Sequence variants of a minibinder against a Methylophilus LprI-like protein

The target is the lysozyme inhibitor LprI-like N-terminal domain-containing protein from Methylophilus.

Target sequence, possibly a single domain: MTFFKYLFVALLSLMSLSAFADTEIKPTQQPIDTWYEEKMAEETVSSTALMREITYQAQVKWEAEMNKVYKRLMQKLTKPQQNTLRNAQQQWLKFRNAEGKAILEIVSAQQGTIHPLSGTHRGMQLVRHRRLELISYEQEFEN

Starting minibinder, 64 residues: SNKTIPELAEELAVAVNEMFAVTDDMSEDEVKELAANVVNEKEPGLSDDAKDELTDEVVRLVLS

Structure prediction before any mutation:
């Protein structure tokens, strides 16, 4: 368990950050990223079940951050623009729910506990990425 | 969950307002669609009947 945890954490950290290395707009390490890395590195975190719980907690934190950006952006929009963005956010939530179900059905066909953990991590990353998308919309409006 | 429907509904009504920035001029049908999405996201394990009851209570709280 401990070896696979460190391998999993190392791979996720490298893959998550390196995806943007070649652009002028790079994802900055955020406090939630630091919290997640520190929690996952704790020696008491010795099972994939505990790792999935921590990853879900990170997702919840990212949901709060996404909602903050969304509300801040909405305050800058006209009512028709608000209605359009609200619909996009609603469709994104439907997409996330459907994607999560598809991933779980795919990973449930696989043996081992690493695949469900990877699926949970993908769900957390969807929310983190949606926050970045909303920030980019906000930056367009402010320019 | 050990929470009652009214307790869950209070929490999810806050979530609906935070996730979608609901305004006072939105119709009940519009709010119900948002509430149903939040209930499905936050309580996927509830039966369809429980989800419907929770959704209705969330709508009532958001529009109150």
């Amino acid at each position: 368990m401990t070896f696979f945890k460190y391998l999993f954490v190392a791979l996720l950290s490298l893959m998550s950050l390196s995806a943007f290395a070649d652009t002028e707009i790079k994802p900055t390490q955020q406090p939630i990223d630091t919290w997640y890395e520190e929690k996952m590195a704790e020696e008491t975190v010795s099972s994939t079940a505990l790792m999935r719980e921590i990853t879900y907690q990170a997702q919840v934190k990212w949901e709060a951050e996404m909602n903050k950006v969304y509300k801040r952006l909405m305050q800058k929009l006209t009512k028709p623009q608000q209605n359009t963005l609200r619909n996009a956010q609603q469709q994104w939530l439907k997409f996330r729910n459907a994607e999560g179900k598809a991933i779980l059905e795919i990973v449930s066909a696989q043996q081992g506990t690493i695949h469900p953990l990877s699926g949970t991590h993908r769900g957390m990353q969807l929310v983190r990425h949606r926050r970045l998308e909303l920030i980019s919309y906000e930056q367009e409006f402010e320019n | 969950s050990n929470k009652t429907i009214p307790e869950l509904a209070e929490e999810l009504a806050v979530a609906v307002n935070e996730m979608f920035a609901v305004t006072d001029d939105m119709s009940e049908d519009e709010v119900k669609e948002l509430a149903a999405n939040v209930v499905n996201e936050k309580e996927p394990g509830l039966s369809d009947d429980a989800k419907d009851e929770l959704t209705d209570e969330v709508v009532r709280l958001v529009l109150s």

All structures and binding effects described here come from computed models of the complex, and none is measured.

The first mutant carries F20L in helix 1 of the binder. F20 has no assignable contacts, because the starting design cannot be placed reliably on the target. Predicted affinity is lower, and the starting design is kept. The mutant's placement is also uncertain, so contacts cannot explain the difference.

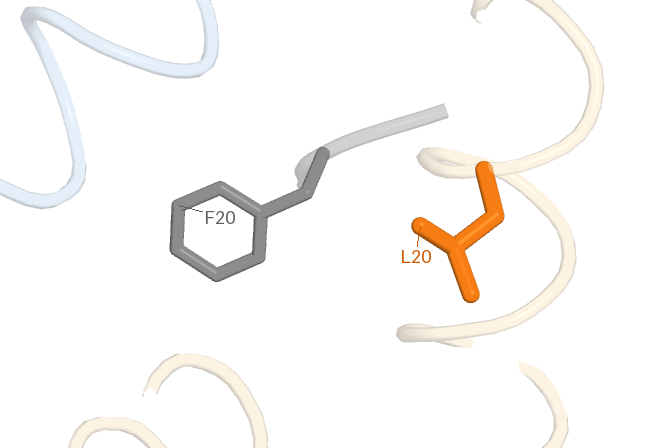
F20L, with the old binder laid onto the new pose (old side chain gray, new orange; target residues are blue in close-ups, but none is near enough here). In every panel, a dashed line is a polar contact in that particular model; the text goes by what most predictions agree on, which may be fewer bonds.

N37D changes a helix 2 asparagine whose contacts are likewise undefined. Predicted affinity is far higher, and this mutant becomes the best design so far. The binder now adopts a well-defined pose, in which D37 hydrogen bonds to target Q90, forms a salt bridge with target K94 and lies against both. Aspartate is about the size of asparagine, so the gain probably comes from pairing its negative charge with the lysine.

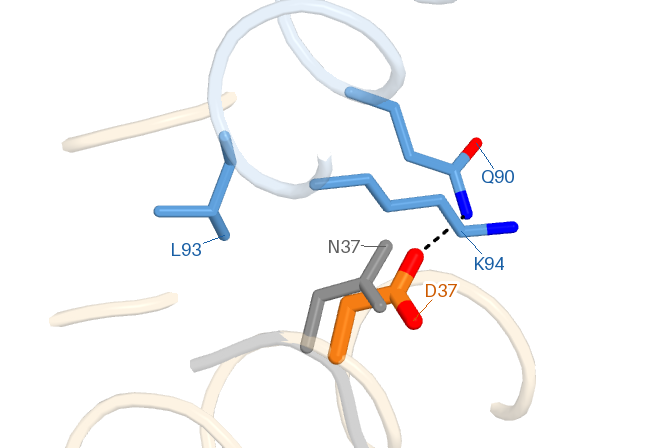
N37D with target Q90, L93 and K94.

D37H replaces that aspartate, the partner of target Q90 and K94, with histidine. The calculation disfavors it, and D37 stays. H37 rests against target L93 and makes neither polar contact, while contacts shift along binder residues 19 to 25. A larger, mostly neutral ring appears to be a poor substitute for the carboxylate.

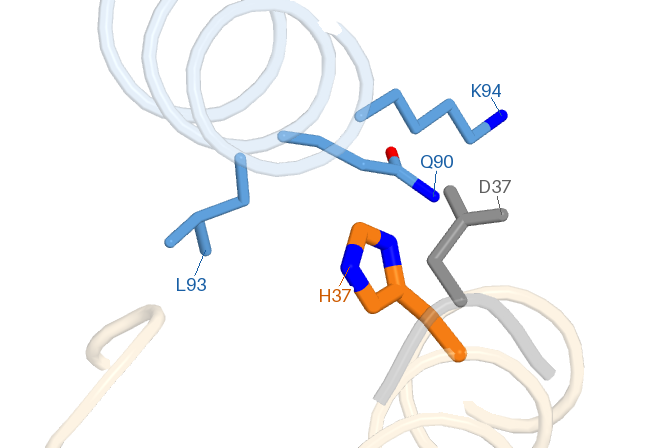
D37H with target Q90, L93 and K94.

In the N37D design, binder F20 nestles against target R86, Q89, Q90 and L93 and has backbone hydrogen bonds with Y70 and R86. With F20V, predicted affinity is much lower. The mutant has no reliable pose, which suggests that a short, branched side chain cannot fill the space the ring occupies.

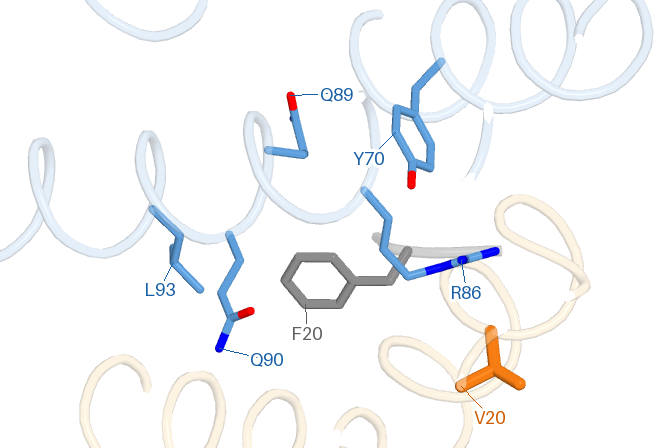
F20V laid onto the earlier design's pose, with target Y70, R86, Q89, Q90 and L93.

N17W puts tryptophan at a helix 1 position that only grazes target K71. The edit is disfavored by the calculation. Despite its size, W17 makes the same marginal contact, so the contacts do not account for the loss.

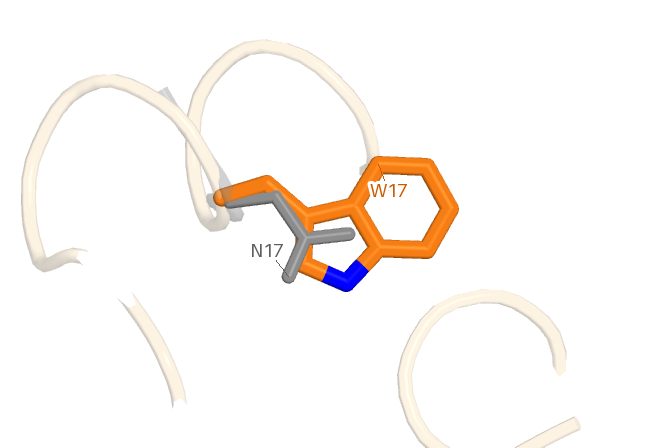
N17W, with no target residue near enough to draw.

F20A removes the ring that sits against target R86, Q89, Q90 and L93. Predicted affinity is far lower, and the model no longer settles on a binding position. As with valine, the likely cause is lost packing, since a methyl group covers little of this surface.

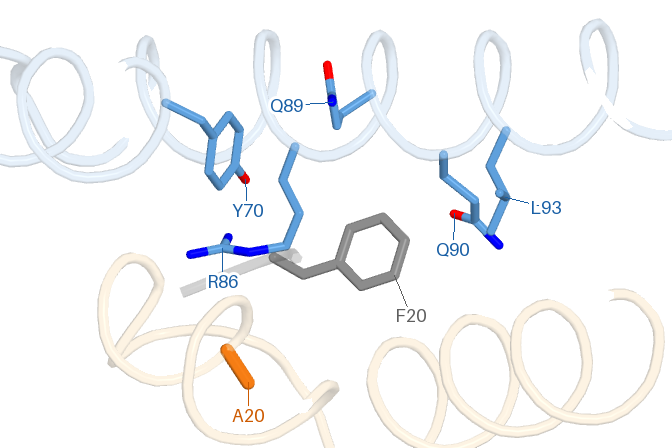
F20A laid onto the earlier design's pose, with target Y70, R86, Q89, Q90 and L93.

E33Q neutralizes a helix 2 glutamate that has a backbone hydrogen bond with target Q90. Predicted affinity is about the same, and the edit is not kept. Q33 only brushes Q90, and binder E18 stops packing against target K71. The charge at position 33 seems to contribute little.

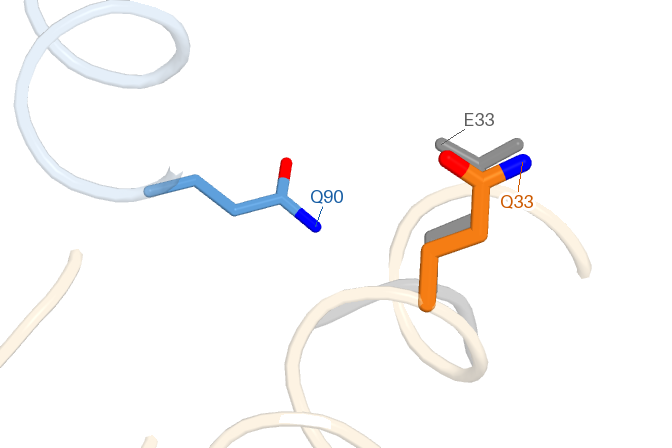
E33Q with target Q90.

E18Y replaces a helix 1 glutamate that lies against target K71 and forms a salt bridge with it. The calculation strongly disfavors this mutant, which has no dependable pose. Losing the charge pair may contribute, and the bulky ring may also fit poorly against this largely polar patch.

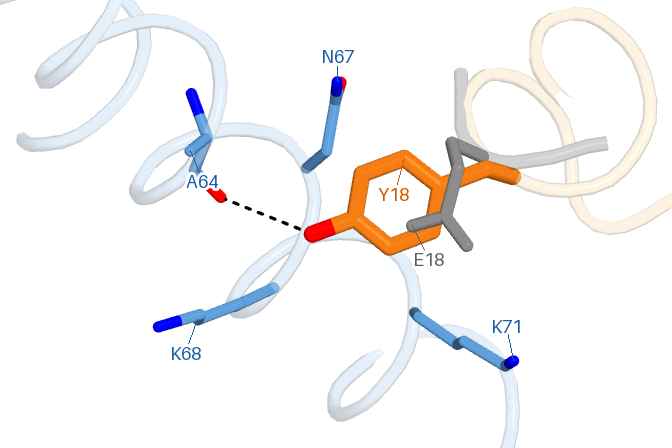
E18Y with target A64, N67, K68 and K71.

E41L alters a helix 2 glutamate that contacts target L93 and forms a salt bridge with R96, but also sits near the like charge of target E63. Predicted affinity is essentially unchanged, so N37D alone remains the best design so far. L41 leans on L93 and R96. Relief of the repulsion may roughly offset the lost salt bridge.

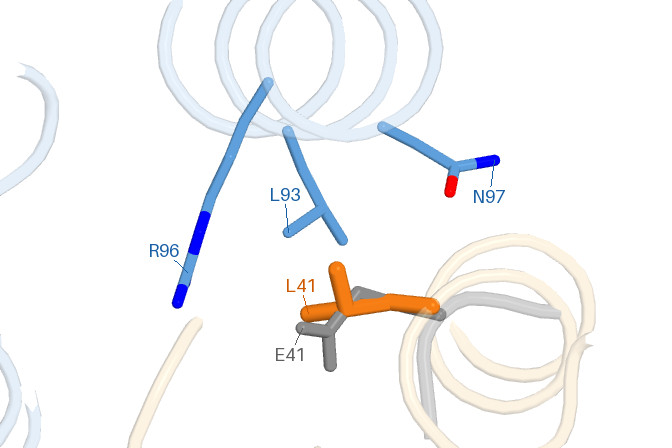
E41L with target L93, R96 and N97.

E41S exchanges the same glutamate, with its attraction to target R96 and repulsion from E63, for serine. This mutant is favored by the calculation, making N37D+E41S the best design so far. S41 keeps the L93 contact and hydrogen bonds to target N97, while binder D37 gains packing against L93 and a backbone hydrogen bond with N97. Leucine also removes the charge, so serine's advantage probably lies in being small and polar, which may let helix 2 sit more snugly.

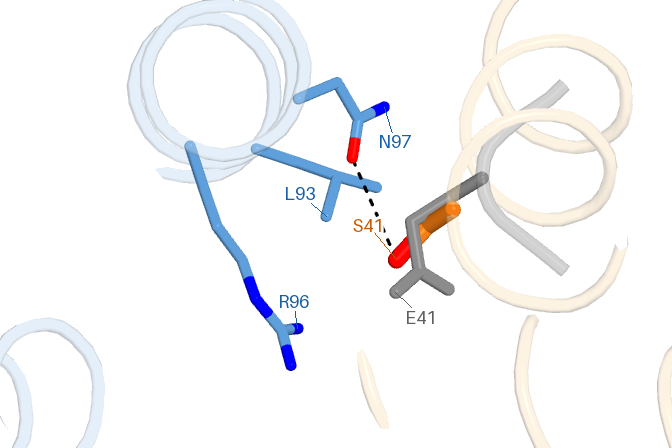
E41S with target L93, R96 and N97.

E33Q is next made in N37D+E41S, where E33 has only slight contact with target Q90. The calculation shows no real preference, and E33 is retained. Q33 is just as peripheral, and a salt bridge gained between binder E18 and target K71 brings no evident benefit.

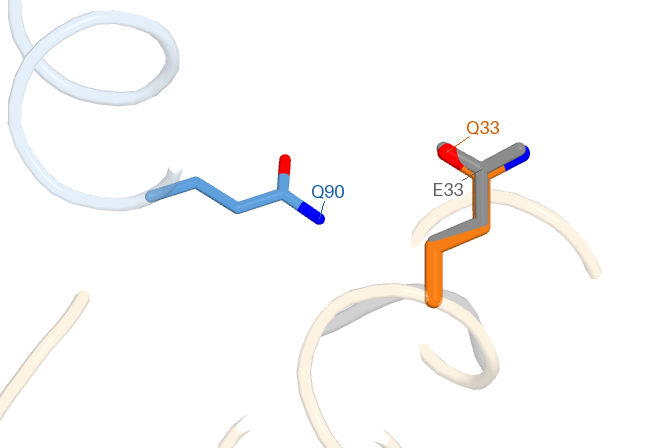
E33Q beside target Q90.

M19T shortens a helix 1 methionine that reaches target L93. Predicted affinity is lower. T19 only skims target N67, Y70 and Q89, and binder D37 also loses its L93 contact. Threonine is probably too short to cover that hydrophobic side chain.

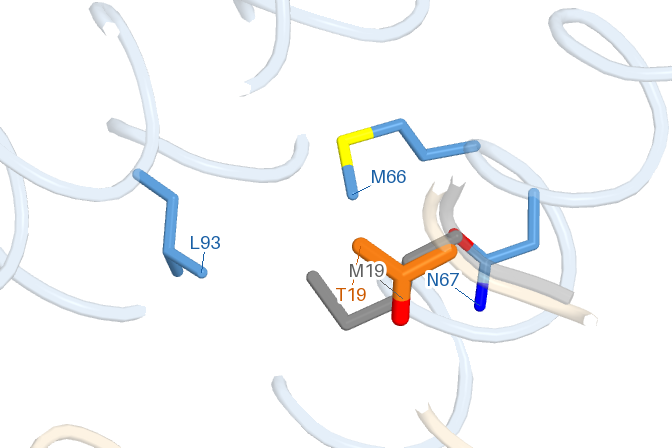
M19T with target M66, N67 and L93.

L34F enlarges a helix 2 leucine that rests on target Q90. The calculation disfavors the edit, although F34 contacts both Q90 and target R86. The contacts do not explain this result, which shows that touching more of the target need not improve a design.

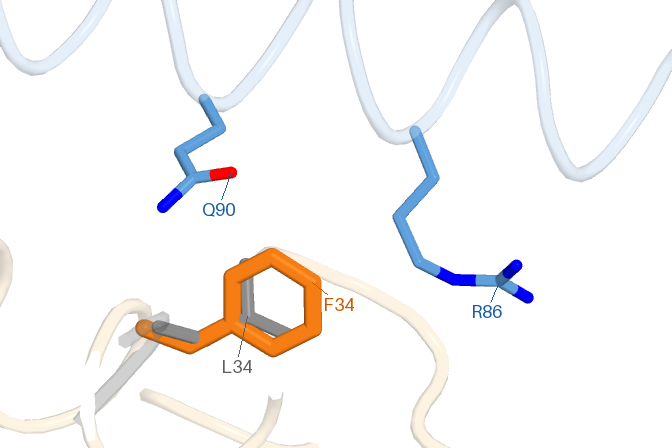
L34F with target R86 and Q90.

E18Y is now made in N37D+E41S, where E18 lightly touches target N67 and Y70. Predicted affinity is far lower, and the binder's placement becomes uncertain. Here E18 has no salt bridge to lose, so the ring's bulk or a general loss of negative charge is a likelier explanation for both E18Y results.

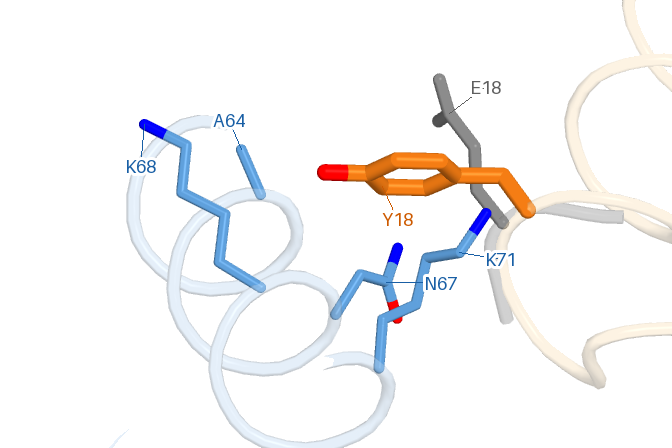
E18Y beside target A64, N67, K68 and K71.

N40E lengthens and charges a helix 2 residue that scarcely reaches target N97. Predicted affinity is higher, and N37D+N40E+E41S becomes the best design so far. E40 packs against N97, plausibly because of its extra length. It forms no salt bridge, so the role of its charge is unclear.

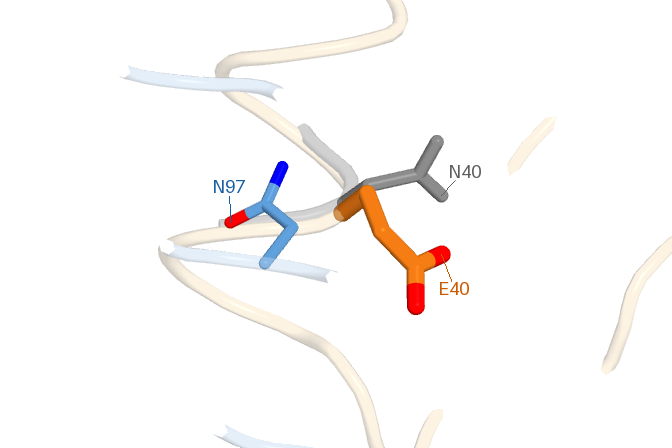
N40E with target N97.

In this triple mutant, M19I replaces the methionine lying against target L93 with another hydrophobic residue. The mutant is disfavored by the calculation. Like threonine, isoleucine misses L93 and makes only glancing contact with target N67, Y70 and Q89. Both branch close to the backbone, which suggests that methionine's reach and flexibility matter more than hydrophobicity alone.

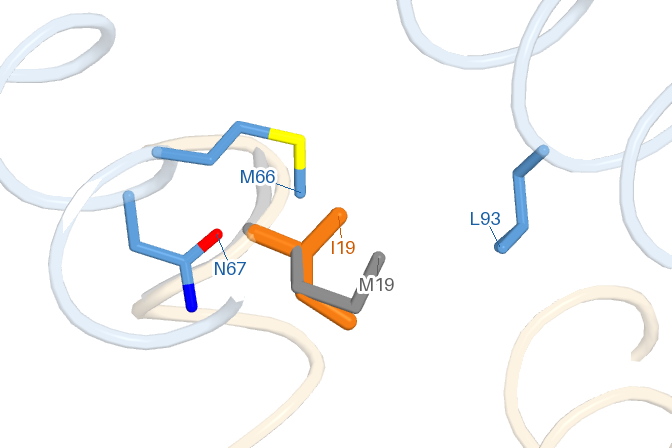
M19I with target M66, N67 and L93.

F20T puts a small polar residue in place of the phenylalanine, which still packs against target R86, Q89, Q90 and L93 and has backbone hydrogen bonds with Y70 and R86. Predicted affinity is much lower. T20 retains only faint contact with Y70 and R86, and binder D25 loses its salt bridge with target K79. A new salt bridge between binder E33 and target K94 apparently cannot make up for the missing ring.

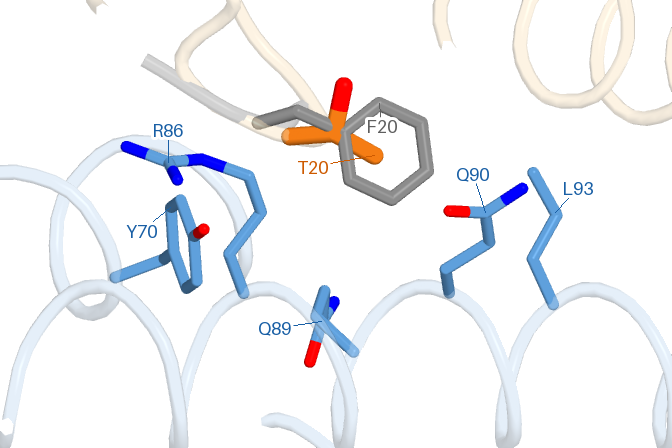
F20T with target Y70, R86, Q89, Q90 and L93.

The best design overall is N37D+N40E+E41S, which has a confidently modelled interface and far higher predicted affinity than the starting design.

Final sequence: SNKTIPELAEELAVAVNEMFAVTDDMSEDEVKELAADVVESKEPGLSDDAKDELTDEVVRLVLS

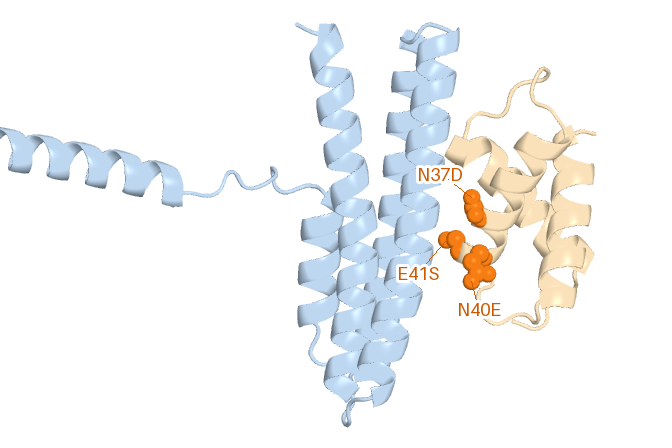
The whole final complex, with the target pale blue, the binder pale orange and the side chains changed by N37D+N40E+E41S as orange spheres.

The predictions favor a binder that covers the target's helical surface from R86 to N97, with binder positions 20 and 37 carrying much of the interface. Position 20 calls for phenylalanine against target R86, Q89, Q90 and L93, and position 37 for aspartate paired with target Q90 and K94. Around them, the calculation prefers a long, flexible methionine at 19 to reach target L93, leucine at 34 against Q90, glutamate at 40 to reach N97 and a small polar serine at 41. The final model keeps that serine's L93 contact but not its hydrogen bond to N97, so its size may be what counts. Salt bridges from binder D25 to target K79 and from binder K42 to target E63 flank the site, though no edit tests them directly.

Binder position 33 accepts glutamate or glutamine about equally. The predictions argue against smaller side chains at 20, threonine or isoleucine at 19, histidine at 37, and added aromatic bulk at 17, 34 and especially 18.